# Mutating a nanobody against a bacterial YheU family protein

The nanobody studied here covers a mixed surface on a bacterial YheU family protein, where nonpolar side chains from strands, loops and a helix lie among charged and polar groups. All structures are modelled, and every effect on binding is a prediction from those models, not a measurement.

Target sequence: MDPRDRFIEVPQTMLPADTRRALLEAFVTRQGYDTTDVGEGMAGWVAELEGQLSRGKLLIVHDIGTESTEVMTLEQWQSFGRQLADDEEEGD

Starting nanobody: DVQLQESGGGLVQAGGSLRLSCAASGSSIRSYIMGWWRQAPGKEREFVARIYLDGSIVLADSVKGRFTISIDSAENTLALQMNRLKPEDTAVYYCFAFNGRSYWGQGTQVTVSS

Computed backbone of the complex, before any changes:
């Protein structure tokens, strides 16, 4: 199964800044990152993750099956590709 | 918000060609990731093609070399040119648009007879 049957890669510039921030905050919470330093906790993590989006280490994807938009690491995305490519070997 | 309506489906012989159109209203089509998915009876919906705002295109492996996706900005339409059609291409084809929210057309039937 091609992950593209289920997910669409979404450019970060396509989303309003508020929506993008909300997605990143949800990702921070889901990962269990420590945000107890209110001034730098959440804001610091969001800034780091925005950098990762710009570098392609983090992806915004839309899940066709659940009709939701979420954040996924490049490693998670490539893991889907490796599971599907038994015989067609691409190191993606 | 955008409203999508597909057209151009029908019955065609294997080896033939068909062109699907998706008319968009309410917004410019160029503000969306646009695409085509399809669903055959008893199967899950599968990806066919999409085109991004920068013009980059992704095609499913099963249609590469046979299908072409394009946008007509003057008509505000998305097109799917389908060549060398096979019975396996038989499905309902859905137009899709995404800008942070997803929008779907109602679908158009394509039937390829052997």
């Amino acid at each position: 199964m091609d992950p593209r049957d289920r997910f669409i890669e979404v450019p970060q510039t396509m989303l309003p800044a508020d929506t993008r921030r909300a997605l990143l905050e949800a990702f921070v919470t889901r990962q269990g990152y420590d945000t107890t330093d209110v001034g730098e906790g959440m804001a610091g993590w969001v800034a780091e993750l925005e950098g990762q989006l710009s570098r392609g280490k983090l992806l915004i994807v839309h899940d066709i099956g659940t009709e939701s938009t979420e954040v996924m690491t490049l490693e998670q995305w490539q893991s889907f590709g490796r599971q599907l490519a038994d015989d067609e070997e691409e190191g993606d | 918000d955008v409203q999508l309506q597909e057209s151009g489906g029908g019955l065609v012989q294997a080896g033939g060609s068909l062109r699907l159109s998706c008319a968009a209203s309410g917004s410019s089509i160029r503000s969306y990731i646009m695409g085509w998915w399809r669903q055959a009876p008893g199967k899950e919906r599968e990806f066919v093609a999409r085109i991004y705002l920068d013009g980059s295109i992704v095609l499913a492996d099963s249609v590469k070399g046979r299908f072409t996706i394009s946008i007509d900005s003057a008509e505000n339409t998305l097109a799917l040119q389908m060549n060398r059609l096979k019975p396996e291409d038989t499905a309902v084809y859905y137009c899709f648009a995404f800008n942070g929210r997803s929008y779907w057309g109602q679908g158009t039937q394509v039937t390829v007879s052997s």

Residues are numbered sequentially along each chain, not by an antibody scheme. Every mutation is in the nanobody, and each variant is built on and compared with the incumbent, the best design so far.

## Y52L

In CDR2, Y52 rests against target E9 and P11 and hydrogen-bonds to the E9 backbone. Replacing it with leucine is predicted to weaken binding, and the starting design remains the incumbent. The variant cannot be placed reliably on the target. Leucine lacks both the hydroxyl and the flat ring, and either loss could matter.

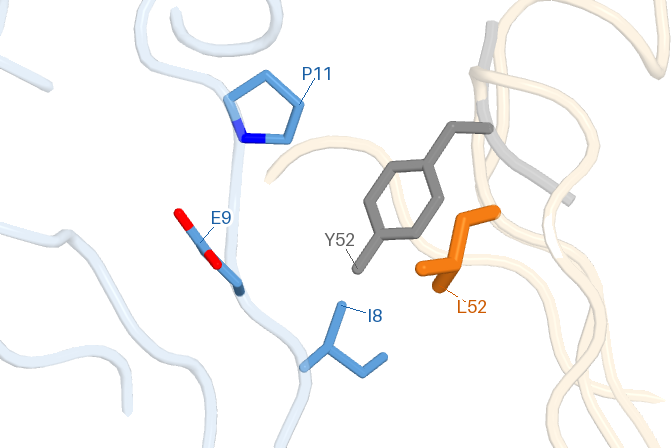
Y52L beside target I8, E9 and P11, with the old side chain gray, the new one orange and target residues blue. Here and below, any dashes link polar atoms that lie close in one sampled model; the text follows the consensus of the predictions, so the two can differ.

## R50N

R50, also in CDR2, lies against target I8. With asparagine here, the modelled interaction gets much weaker, and the mutation is dropped. No dependable pose emerges. Arginine's long carbon chain can cover a nonpolar neighbor, which short, polar asparagine probably cannot reach.

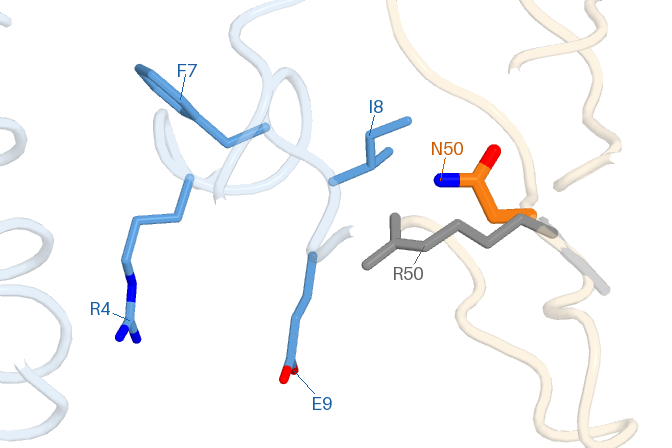
R50N with target R4, F7, I8 and E9.

## S102K

S102 in CDR3 forms a hydrogen bond with target E67. Lysine is predicted to be strongly deleterious and is not kept. Its charge could in principle complement the glutamate, but the complex is too uncertain to show such a pairing. The site may lack room for a long side chain.

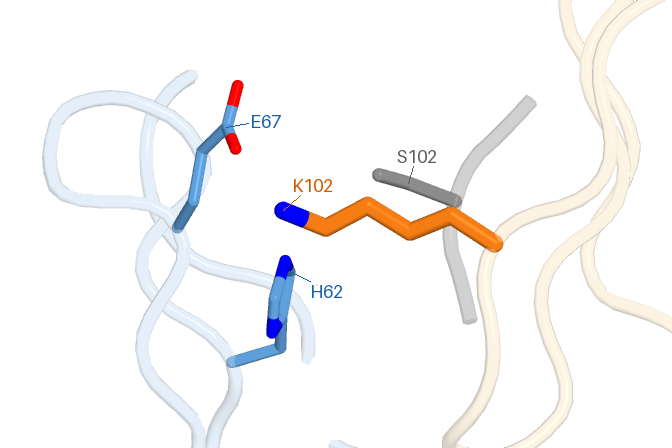
S102K near target H62 and E67.

## S102T

Threonine is a smaller change to the serine that bonds with target E67, keeping the hydroxyl and adding a methyl group. This variant is predicted to bind worse, so serine stays. Its placement is also uncertain. Together with the lysine result, this suggests a site that tolerates little added bulk.

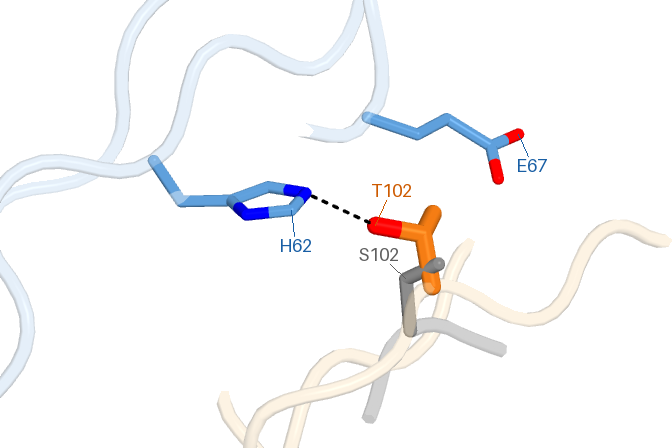
S102T near target H62 and E67.

## F96W

The ring of F96, at the base of CDR3, meets target I8 and I64. Computed binding goes down sharply with tryptophan, and the incumbent stands. The model finds no convincing arrangement, perhaps because the larger double ring fits poorly against the two isoleucines.

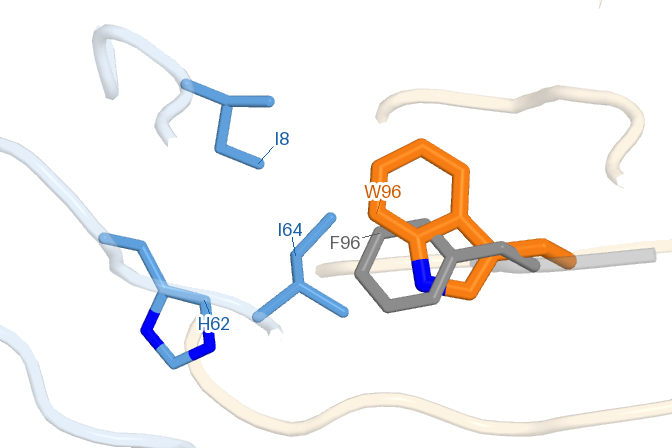
F96W among target I8, H62 and I64.

## V58Y

V58 in CDR2 only grazes target R4. Tyrosine is predicted to be roughly neutral and is not carried forward. The ring does lie against R4, but the fuller contact apparently adds little, possibly because it sits at the rim of the interface.

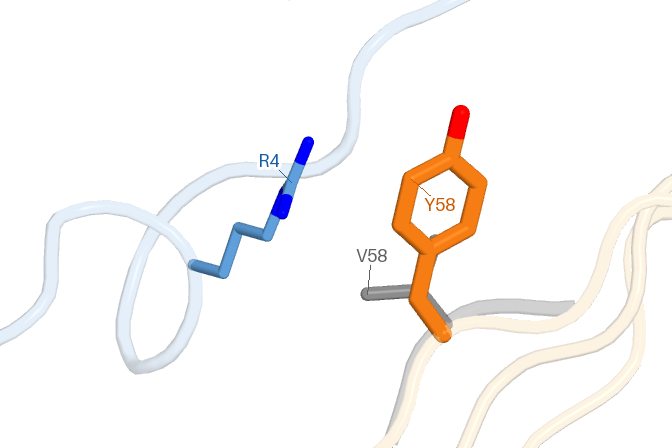
V58Y beside target R4.

## S31E and F98L

This variant combines two mutations. S31 in CDR1 has marginal contact with target M14, while F98 in CDR3 sits against target V10, M14 and H62. The pair is predicted to strengthen binding, and the variant becomes the incumbent.

E31 still only brushes M14. L98 keeps V10 and H62 but exchanges M14 for I8. Elsewhere, nanobody W37 gains packing against target M1 and D5, and nanobody E44 hydrogen-bonds to the M1 backbone. Nanobody Y52 loses its hydrogen bond and packing with target E9, and S102 loses its bond to target E67. A smaller side chain at 98 may let the partners settle differently, but neither mutation is tested alone, so neither can take the credit.

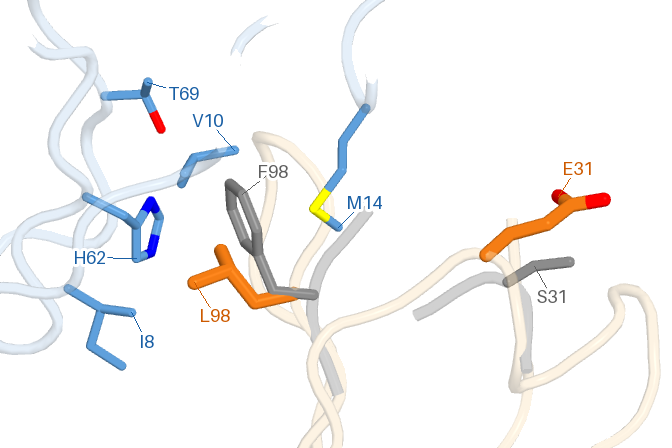
S31E and F98L with target I8, V10, M14, H62 and T69.

## G100R

G100 in CDR3 makes a backbone hydrogen bond to target T69. Arginine is predicted to be deleterious, leaving the incumbent in place. The bond survives and the new side chain reaches target T19, so the contacts alone do not explain the loss. Confining a flexible, charged group here may cost more than it returns.

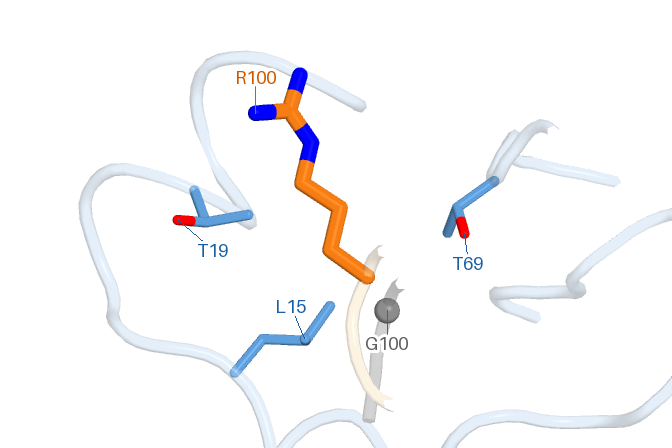
G100R near target L15, T19 and T69.

## F96L

Here the phenylalanine that contacts target I8 and I64 becomes leucine. The modelled interaction gets far weaker, and F96 is retained. No reliable pose results. Since a larger and a smaller hydrophobic residue both fare badly, the size and shape of the phenyl ring seem to matter.

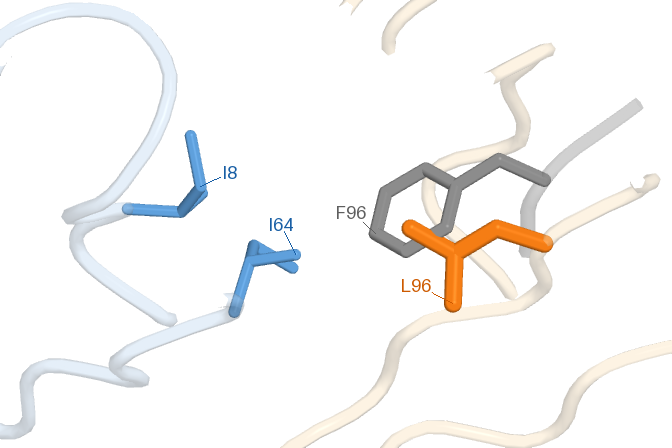
F96L beside target I8 and I64.

## Y32L

Y32 in CDR1 makes only glancing contact with target M14. The leucine variant is predicted to bind much worse and is set aside. It has no well-defined position on the target. So light a contact hardly explains this, and the tyrosine may instead support the nanobody's own loops.

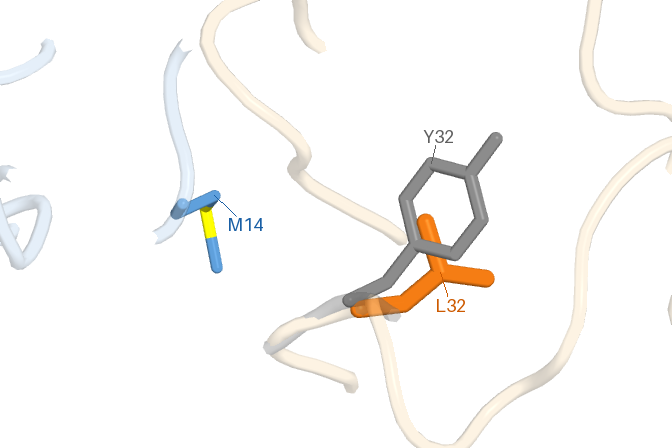
Y32L near target M14.

## I33P

Next along CDR1, I33 leans on target M14. Proline is predicted to weaken binding greatly, so isoleucine stays. The docking becomes uncertain. Proline shortens the side chain, removes the backbone NH and restricts the chain's geometry, any of which could disturb this site.

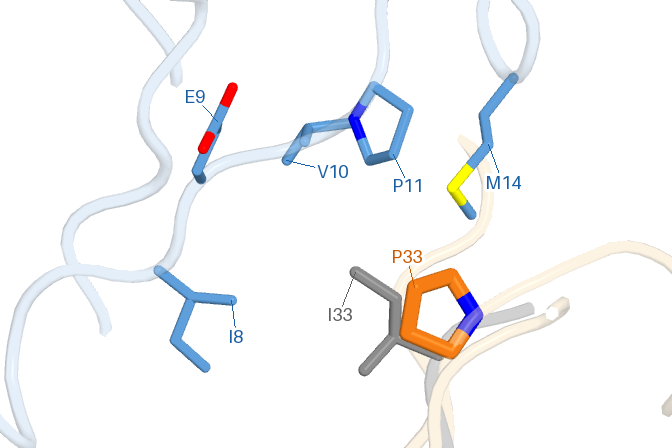
I33P, overlaid on the earlier design's pose, with target I8, E9, V10, P11 and M14.

## L98I

L98 touches target I8, V10 and H62. With its isomer isoleucine, computed binding falls steeply, and the mutation is discarded. The model cannot settle on a complex. Isoleucine branches at the beta carbon, whereas leucine and the original phenylalanine branch farther out, so bulk near the backbone may be the problem.

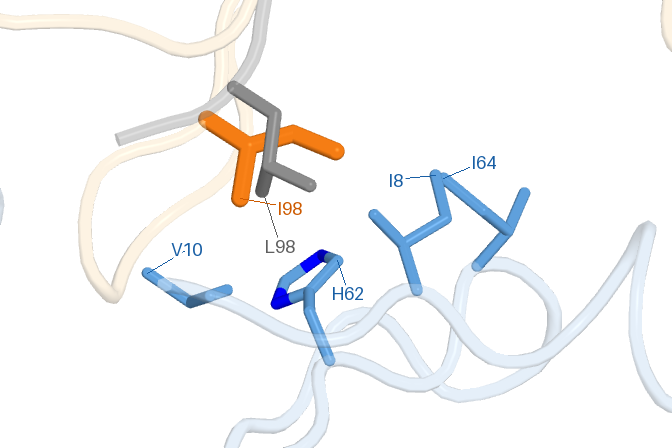
L98I among target I8, V10, H62 and I64.

## I33V

Valine trims one carbon from the isoleucine that contacts target M14. The change is predicted to be strongly deleterious, and the incumbent holds. Again there is no trustworthy pose. Valine and proline both have less reach than isoleucine, which suggests that its full length is needed.

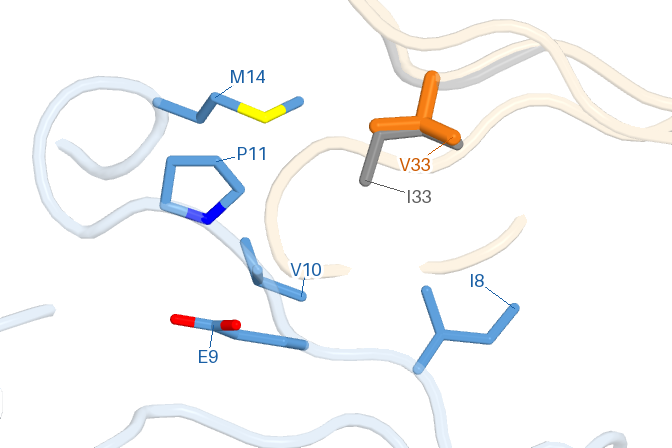
I33V, overlaid on the earlier design's pose, with target I8, E9, V10, P11 and M14.

## L53P

L53 in CDR2 also lies against target M14. Proline here is predicted to be beneficial, and this variant takes over as the incumbent. P53 keeps the M14 contact, so no new partner accounts for the gain. Its ring may hold CDR2 in a suitable shape while still offering a nonpolar surface.

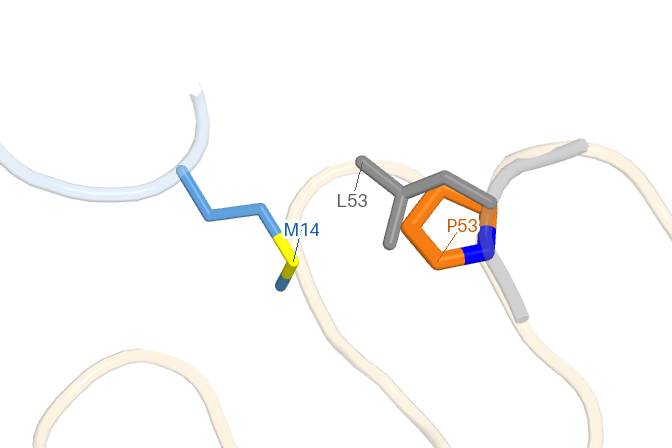
L53P beside target M14.

## Y32F

Phenylalanine removes only the hydroxyl of Y32, which skims target M14. Computed binding is essentially unchanged, and tyrosine is kept. F32 makes the same faint contact. Set beside the leucine result, this suggests that the aromatic ring matters and the hydroxyl does not.

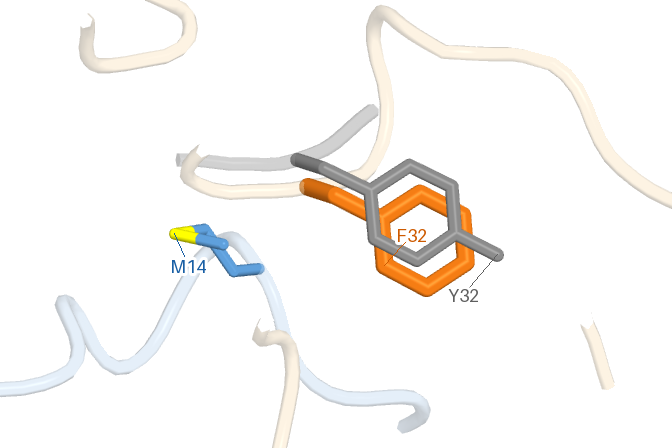
Y32F near target M14.

## G100I

Isoleucine replaces the glycine whose backbone bonds to target T69. The modelled interaction gets stronger, making this the new incumbent. I100 preserves the hydrogen bond and adds packing against target L15, T19 and T69. A compact nonpolar group probably suits the leucine and the threonine methyl groups better than charged arginine does.

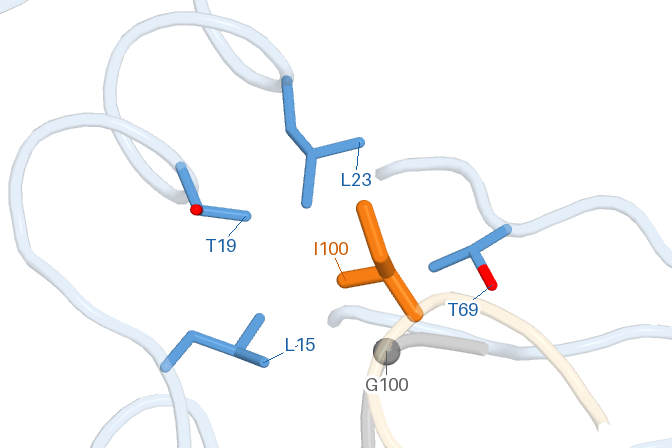
G100I among target L15, T19, L23 and T69.

## The resulting design

The best design overall carries S31E, L53P, F98L and G100I. It is predicted to bind far better than the starting nanobody, although confidence in its modelled interface is only moderate.

Final nanobody: DVQLQESGGGLVQAGGSLRLSCAASGSSIREYIMGWWRQAPGKEREFVARIYPDGSIVLADSVKGRFTISIDSAENTLALQMNRLKPEDTAVYYCFALNIRSYWGQGTQVTVSS

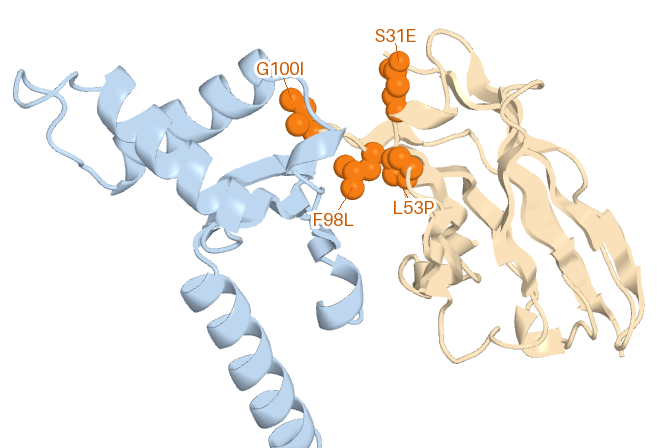
The final complex, with the target pale blue, the nanobody pale orange and side chains that differ from the start as orange spheres.

## What this target wants from a binder

The predictions favor closely fitted nonpolar contacts. Target I8 and I64 are best met by phenylalanine at nanobody position 96, with R50 also covering I8. Framework W37 and W104 flank I64 and E44 bonds to the target M1 backbone, though none of these is varied. Leucine at 98, introduced together with S31E, fits against target I8, V10 and H62.

Around target M14, the models favor isoleucine at 33, proline at 53 and an aromatic ring at 32, with Y52 against nearby target P11. Position 100 does best with a compact hydrophobic side chain facing target L15, T19 and T69. Position 102 does best with a small serine, which in the final model hydrogen-bonds to target H62.

The predictions argue against resizing F96, shortening R50 or I33, replacing the rings at 32 and 52 with leucine, beta branching at 98, extra bulk at 102 and arginine at 100. Even conservative swaps can carry a large predicted cost on this surface, and an added contact does not guarantee a gain.